# Substitutions in a minibinder against a DUF1579 protein

The target was a DUF1579 domain-containing protein from a Planctomycetota bacterium. Its binding site spanned several strands and their adjoining loops, with hydrophobic side chains bordered by polar groups.

Target sequence: MPTRLIKRFGDWLGTWRGTCEFSDGRAGLMQFRLTSVFNGEAIQVDTASYIPESGAPMTRGSGFFSLDRQGRVVNNIYADYLGFAVLVETPDDPEVLSLEGGLPGNMTLTVTMSVANDLMTLSSRVGEGYKSAPGRPRTYTQMKRVGPIQRPKGDAP

Starting binder, a helical protein of 64 residues: MSEEVKEVVEEAEKILEQGEEADLEDVKKLIKRINKILREVDPNSEEANLLQRLLIMLIFMFFF

Predicted complex (target, then binder):
């Protein structure tokens, strides 16, 4: 029996590759790898981005999705330049994972993610506190699945 | 505000105006410099808050 997390996000497991548009106008190549760990109690999320022209690495990140006591997704991340961050689900649309978390300088990171038709879409935005301001950094990423869905075996212990 | 912090703020604002014309190596060097200053200033100071905000802007404008 799959865990509550895997019931919701099992179709997200696997490797995803595509492009992102950064706030400065540059394009990047992006890869996500989502792997069920701890018997489906967490999903490990590994990210990497690359410069399109050379294929040189830009950033790497690693972290987990898990559920808190209220059943909201928590995403704890460690990434190049940024270091540690924690995002917590802000439920709105059941088809979209919406996450929000505090950053240094009283700034806020907002991320939305969705999967439909083997396309993963991710949007991020940085704002001051929990309010948005015009002209704040935003990125947009679209990725296709590269390989079969990697669901964990059967029932939960 | 120290003269070093003023220099960093001016460079950060210049780089943010440049957008995709900015040299990513210059951005990386500035991020390192800001982090070094942040290790030595009072974390509750207005200077620390300003530098943290600029740091996040640089990171998310150019790398995220």
């Amino acid at each position: 029996m799959p865990t509550r997390l895997i019931k919701r996000f099992g179709d997200w497991l696997g490797t995803w590759r595509g492009t992102c548009e950064f706030s400065d106008g540059r394009a990047g190549l992006m890869q996500f790898r989502l792997t069920s760990v701890f018997n489906g109690e967490a999903i490990q999320v590994d990210t990497a981005s690359y410069i399109p022209e050379s294929g040189a690495p830009m950033t790497r990140g690693s972290g987990f999705f898990s559920l808190d006591r209220q059943g909201r997704v928590v995403n704890n991340i460690y990434a190049d330049y940024l270091g540690f961050a924690v995002l917590v689900e802000t439920p709105d649309d059941p088809e979209v994972l919406s996450l929000e978390g505090g950053l240094p300088g009283n700034m806020t990171l907002t991320v939305t993610m969705s999967v439909a038709n083997d396309l993963m879409t991710l949007s991020s935005r940085v704002g001051e506190g929990y309010k948005s301001a015009p002209g704040r950094p935003r990125t947009y990423t679209q990725m296709k699945r590269v390989g079969p869905i990697q669901r964990p075996k059967g029932d939960a212990p | 505000m120290s003269e070093e912090v003023k220099e960093v703020v001016e460079e950060a604002e210049k780089i943010l105006e440049q957008g995709e014309e900015a040299d990513l190596e210059d951005v990386k060097k500035l991020i390192k410099r800001i982090n070094k200053i942040l290790r030595e200033v009072d974390p509750n100071s207005e200077e620390a808050n300003l530098l943290q905000r600029l740091l996040i802007m640089l990171i998310f404008m150019f790398f995220f």

The binder met the site mainly through its third helix and C-terminus, helped by its second helix and the preceding loop. All substitutions were in the binder, and each variant was made from the running best and compared with it. Every structure here was predicted, and every verdict on binding was computed from those models rather than measured.

## Valine in place of Arg53, asparagine in place of Phe64

The predicted effect of this pair was strongly negative. Arg53, in the third helix, had rested on target Gly105 and Met107, while the terminal Phe64 lay against target Thr59 and Ala79. Both replacements offered less packing surface, but the variant could not be placed reliably, and neither could be blamed alone.

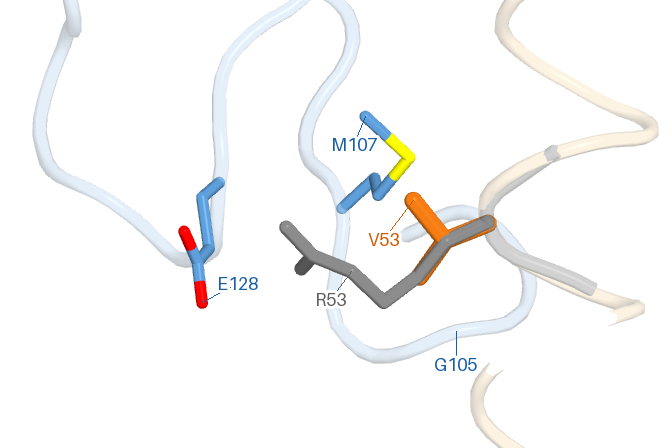
Valine (orange) in place of Arg53 (gray), overlaid on the earlier pose, with target Gly105, Met107 and Glu128 in blue. The close-ups each come from a single predicted structure, whose polar contacts are dashed; a bond that most other predictions lack is treated as absent in the text.

## Tyrosine in place of Phe64

With tyrosine at the C-terminus, the variant was expected to be a much weaker binder. Phe64 had touched target Thr59 and Ala79 and hydrogen-bonded through its backbone to target Thr139. Only a hydroxyl was added, and with no dependable model of the new complex, the contacts did not explain the loss.

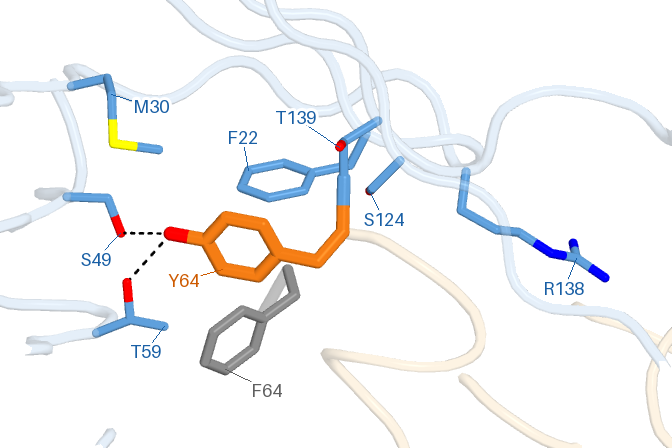
Tyrosine in place of Phe64, with target Phe22, Thr59, Ser124 and Thr139.

## Proline in place of Glu20, histidine in place of Phe60

Together these substitutions had a large negative predicted effect. The backbone of loop residue Glu20 had bonded to target Asp24 and Arg26, and Phe60 had filled a pocket of target Leu82, Leu103, Leu109, Val126 and Pro137. No clear binding mode emerged. Proline lacks a backbone NH and histidine is polar for such a pocket, so either could have been responsible.

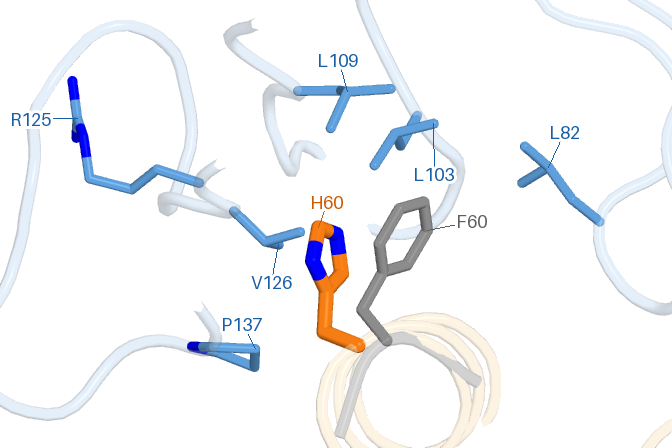
Histidine in place of Phe60, overlaid on the earlier pose, with target Leu82, Leu103, Leu109 and Val126.

## Leucine in place of Met61, valine in place of Phe62

A far weaker binder was predicted from these changes at the end of the third helix. Both original residues had touched target Asp24, and Met61 also bonded to its backbone and met target Ser23. Branched side chains may have fitted poorly beside this loop, though the new contacts could not be established.

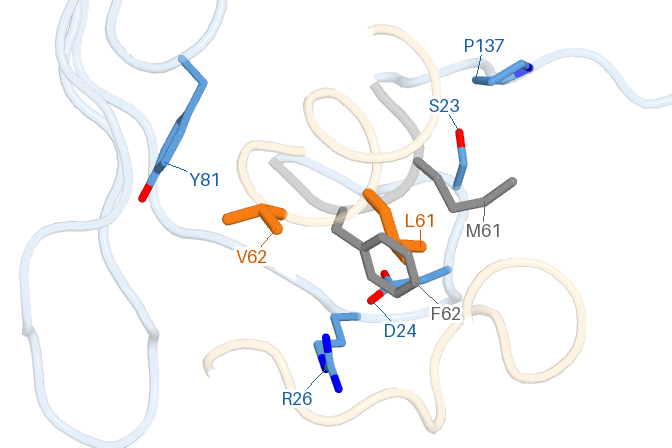
Leucine in place of Met61 and valine in place of Phe62, overlaid on the earlier pose, with target Ser23 and Asp24.

## Tyrosine in place of Ile59

Tyrosine here had a sharply negative predicted effect. Ile59 had joined binder Lys28 and Ile31 around target Tyr81. A larger ring may have crowded that cluster, but the variant's placement was too uncertain to tell.

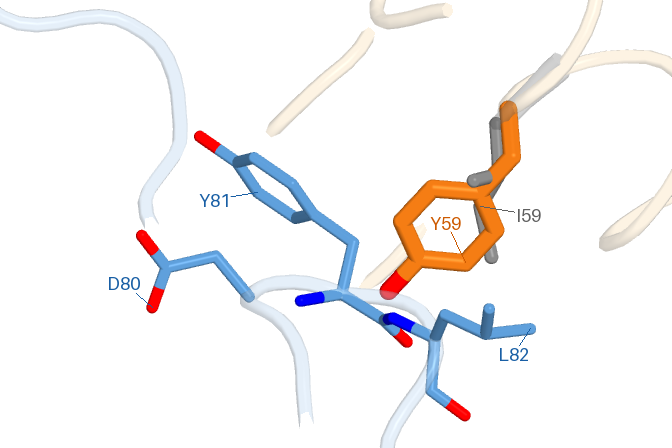
Tyrosine in place of Ile59, overlaid on the earlier pose, with target Asp80, Tyr81 and Leu82.

## Isoleucine in place of Met61

This variant was expected to be a much weaker binder, and it found no convincing position on the target. Isoleucine kept the hydrophobicity but branched next to the backbone. Methionine's slim, flexible chain may have been needed to lie along target Ser23 and Asp24 while preserving the backbone hydrogen bond.

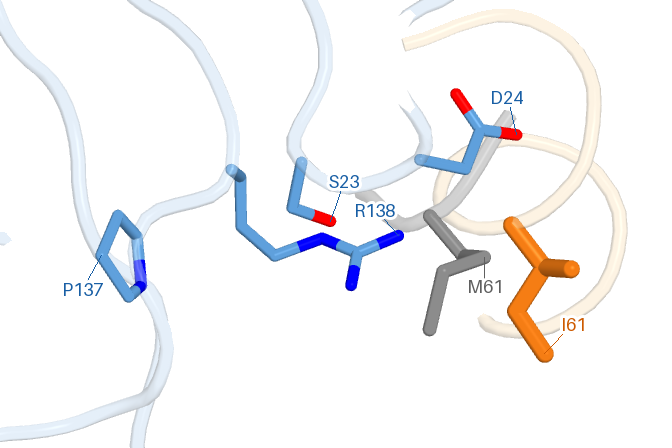
Isoleucine in place of Met61, with target Ser23, Asp24 and Pro137.

## Valine in place of Ile56

The predicted effect of valine was positive, and this variant became the running best. Val56, midway along the third helix, kept isoleucine's contacts with target Leu103, Pro104 and Met107. In the first helix, binder Glu13 gained packing against target Ser132, and binder Leu16 against target Ala133. Removing one carbon may have let the binder settle toward that loop without giving up its hydrophobic contacts.

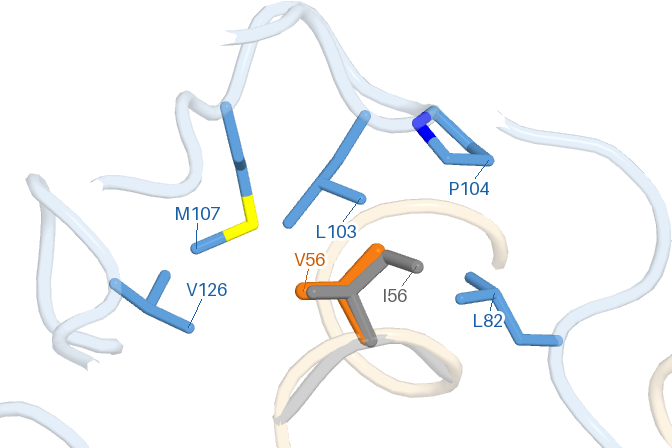
Valine in place of Ile56, with target Leu103, Pro104 and Met107.

## Asparagine in place of Met57

Added to the Val56 design, asparagine had a strongly negative predicted effect. Met57 had reached across target Met107, Gly129, Tyr130 and Pro137. A short polar amide probably could not cover that largely nonpolar surface, although no trustworthy complex was available to confirm it.

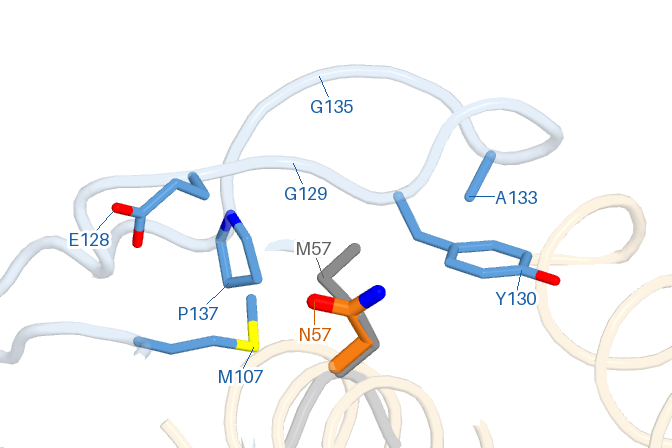
Asparagine in place of Met57, overlaid on the earlier pose, with target Met107, Gly129, Tyr130 and Pro137.

## Leucine in place of Phe60

The leucine variant was expected to be a weaker binder. Leu60 still touched target Val126 and Pro137 but no longer reached Leu82, Leu103 or Leu109. Binder Ile59 picked up target Leu82, which apparently did not make up for an underfilled pocket.

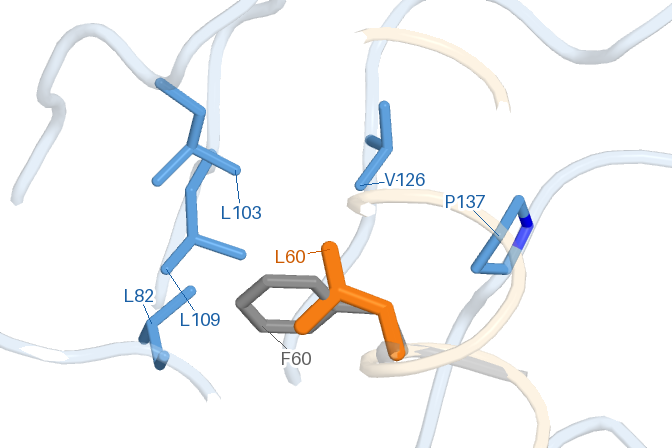
Leucine in place of Phe60, with target Leu82, Leu103, Leu109, Val126 and Pro137.

## Valine in place of Gln52

For valine at this third-helix position, the predicted effect was large and negative. Gln52 had leaned on target Pro104 and hydrogen-bonded to the backbone of target Gly105. Valine's side chain cannot make that bond, which may be why the variant had no well-defined pose.

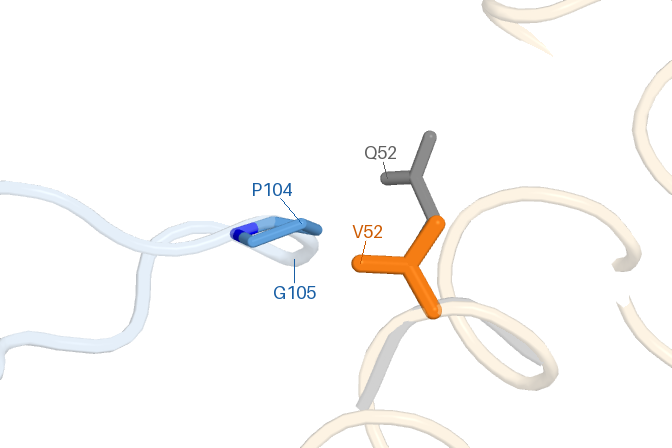
Valine in place of Gln52, overlaid on the earlier pose, with target Pro104 and Gly105.

## Lysine in place of Met61, glutamine in place of Phe64

This pair was expected to give a far weaker binder, and its docking was uncertain. Met61 had lain against target Ser23 and Asp24, and Phe64 against target Thr59 and Ala79. Lysine near an aspartate might look attractive, but polar groups are costly to bury, and the terminal ring was lost too. The effects could not be separated.

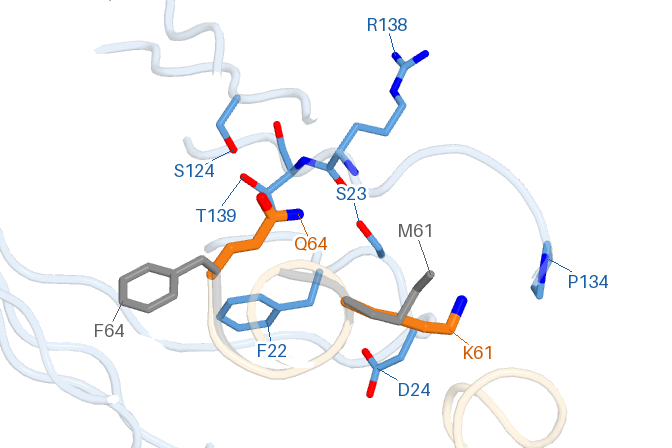
Lysine in place of Met61 and glutamine in place of Phe64, overlaid on the earlier pose, with target Ser23, Asp24 and Thr139.

## Methionine in place of Glu13, phenylalanine in place of Val56

The combined predicted effect was strongly negative. Glu13 had hydrogen-bonded to target Tyr130 and Ser132, while Val56 fitted against target Leu103, Pro104 and Met107. Lost polar bonds, crowding by the new ring, or both could explain why no reliable complex emerged.

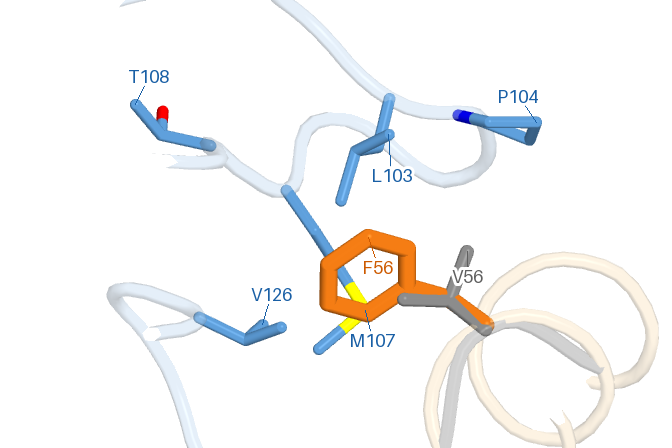
Phenylalanine in place of Val56, overlaid on the earlier pose, with target Leu103, Pro104 and Met107.

## Valine in place of Leu16, tyrosine in place of Phe64

A much weaker binder was expected from this combination. Leu16 had touched target Ala133, and Phe64 target Thr59 and Ala79. The shorter valine may have fallen short of the loop, but the new arrangement was unresolved and the cause stayed open.

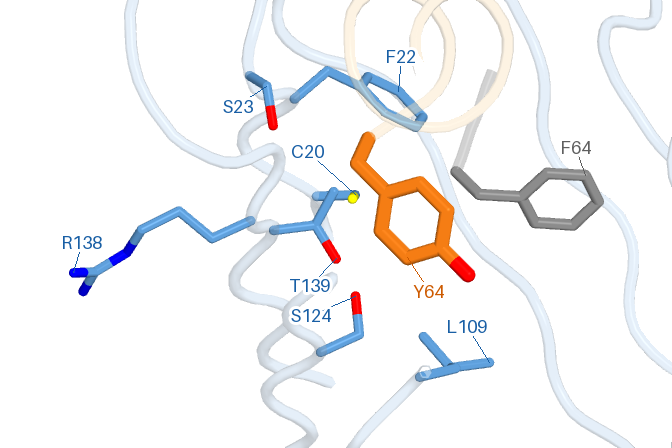
Tyrosine in place of Phe64, overlaid on the earlier pose, with target Phe22, Ser124 and Thr139.

## Tryptophan in place of Phe60

Tryptophan had a heavily negative predicted effect. It kept target Leu109 and Val126, reached Ser124 and Arg125, and hydrogen-bonded to Ser23, but lost Leu82, Leu103 and Pro137. The binder's first helix also lost its packing against target Ser132 and Ala133. The larger ring seemed to shift the interface at a cost the new bonds did not repay.

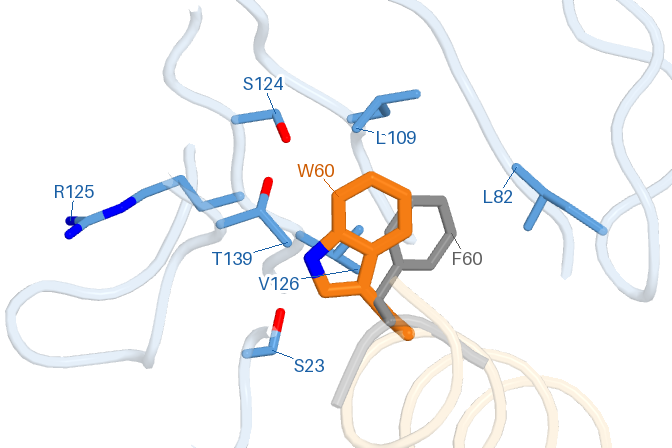
Tryptophan in place of Phe60, with target Ser23, Leu109, Ser124, Arg125 and Val126.

## Aspartate in place of Glu17, histidine in place of Phe64

This variant was predicted to be a far weaker binder, with no credible placement. Glu17, in the first helix, had only grazed target Ser132, whereas Phe64 sat against target Thr59 and Ala79. That made the smaller, more polar histidine the likelier cause, though it was not tested alone.

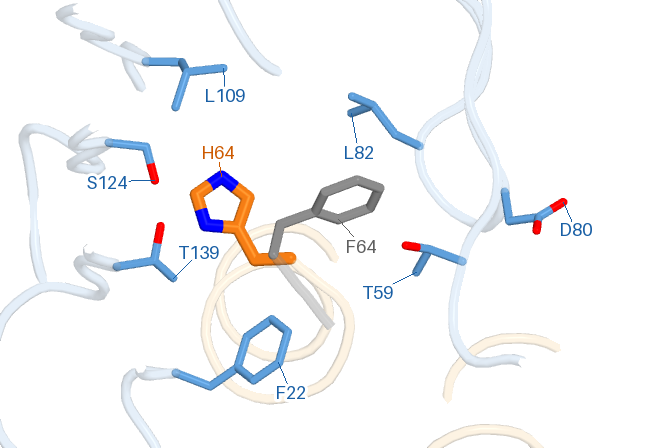
Histidine in place of Phe64, overlaid on the earlier pose, with target Thr59, Asp80 and Thr139.

## Leucine in place of Arg53, tyrosine in place of Phe63

The predicted effect of these third-helix substitutions was strongly negative. Arg53 had stretched over target Gly105 and Met107, and Phe63 had met target Thr59 and Tyr81. Shorter reach or a buried hydroxyl might have mattered, but the modelled complex was too doubtful to decide.

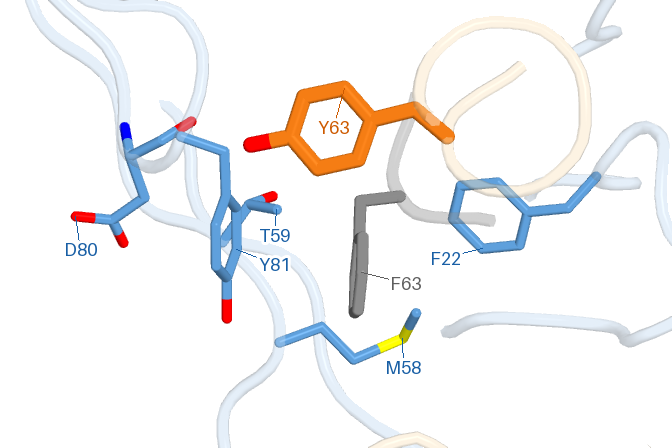
Tyrosine in place of Phe63, overlaid on the earlier pose, with target Met58, Thr59 and Tyr81.

## Arginine in place of Glu20, tyrosine in place of Phe64

This variant was expected to be a stronger binder and became the running best, with Val56 retained. Arg20 kept the backbone bonds to target Asp24 and Arg26 and added a hydrogen bond to the backbone of target Gly25. Tyr64 preserved the contacts with target Thr59, Ala79 and Thr139, bonded to the backbone of target Asp80, and reached target Ser124 through its own backbone. Binder Leu16 lost touch with target Ala133.

The added bonds plausibly secured both the loop and the C-terminus. Yet Tyr64 had fared badly alone in the starting design and later alongside Val16, and Arg20 was never tried alone. The gain therefore belonged to the pair, and tyrosine's value appeared to depend on its context.

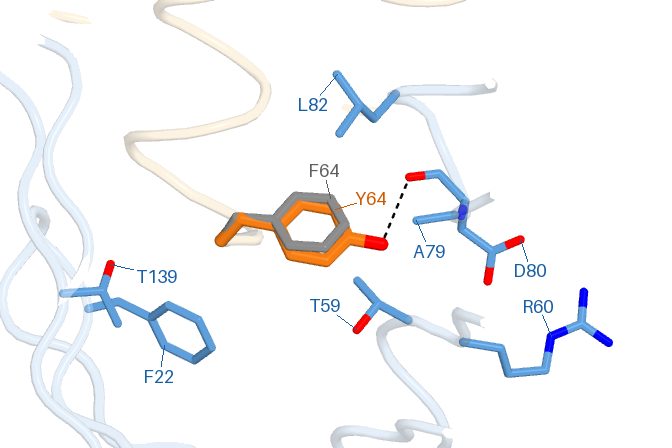
Tyrosine in place of Phe64, with target Thr59, Ala79, Asp80 and Thr139.

## Isoleucine in place of Phe63

The predicted effect of isoleucine was roughly neutral, and the running best kept Phe63. Ile63 held target Tyr81 but lost Met58 and Thr59. Binder Leu16 gained target Tyr130 and Ala133, and the backbone of binder Phe60 bonded to target Ser23. Meanwhile, hydrogen bonds from binder Arg20, Arg53 and Tyr64 to target Asp24, Gly105 and Ser124, respectively, disappeared. Gains and losses seemed to cancel.

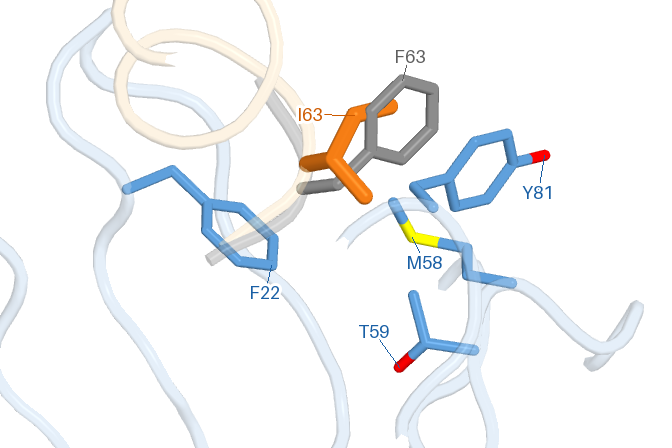
Isoleucine in place of Phe63, with target Met58, Thr59 and Tyr81.

## Alanine in place of Gln52

Alanine was expected to make a much weaker binder, and it left the pose undetermined. It removed the side chain that had met target Pro104 and bonded to the backbone of target Gly105. Since alanine suits helices yet fared as valine had, the lost contacts were a likelier cause than a weakened helix.

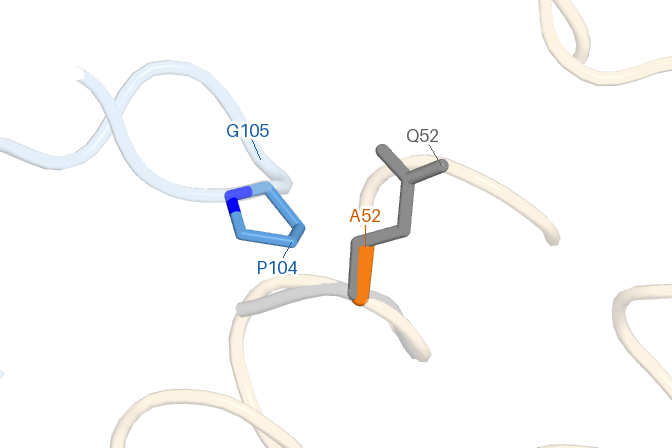
Alanine in place of Gln52, overlaid on the earlier pose, with target Pro104 and Gly105.

## The resulting design

The overall best carried arginine in place of Glu20, valine in place of Ile56 and tyrosine in place of Phe64. It was expected to be a far stronger binder than the start, and its interface was modelled with confidence.

Final sequence: MSEEVKEVVEEAEKILEQGREADLEDVKKLIKRINKILREVDPNSEEANLLQRLLVMLIFMFFY

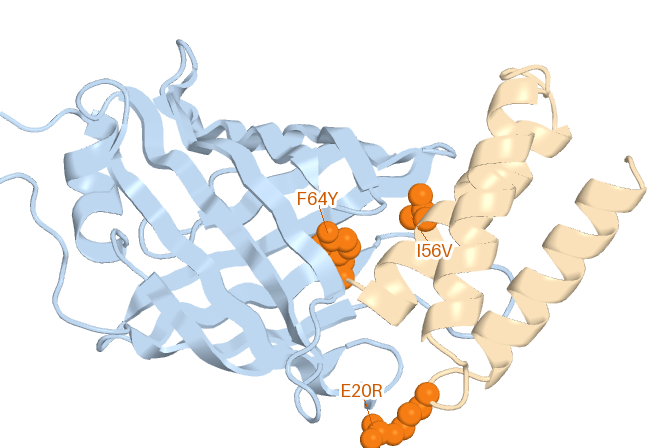
The final complex, with the target pale blue, the binder pale orange and the substituted side chains as orange spheres.

## What the predictions favored

The predictions favored a closely fitted, hydrophobic third helix. Binder Phe60 suited the target's leucine-rich pocket better than the smaller leucine or larger tryptophan. Around it, the preferred side chains were a compact valine at 56, flexible methionines at 57 and 61, and isoleucine at 59 against target Tyr81. Position 63 accepted either phenylalanine or isoleucine.

At the edges, they favored hydrogen bonds to the target's backbone: binder Gln52 to target Gly105 and, as a pair, binder Arg20 and Tyr64 to target Gly25 and Asp80. Binder Glu13 and Arg53 also made contacts, but were changed only alongside other residues.

The changes to avoid, on these predictions, were a bulkier ring at 59 or 60, branching at 61, a short polar residue at 57, loss of the amide at 52, and replacement of Phe64 other than by tyrosine together with Arg20.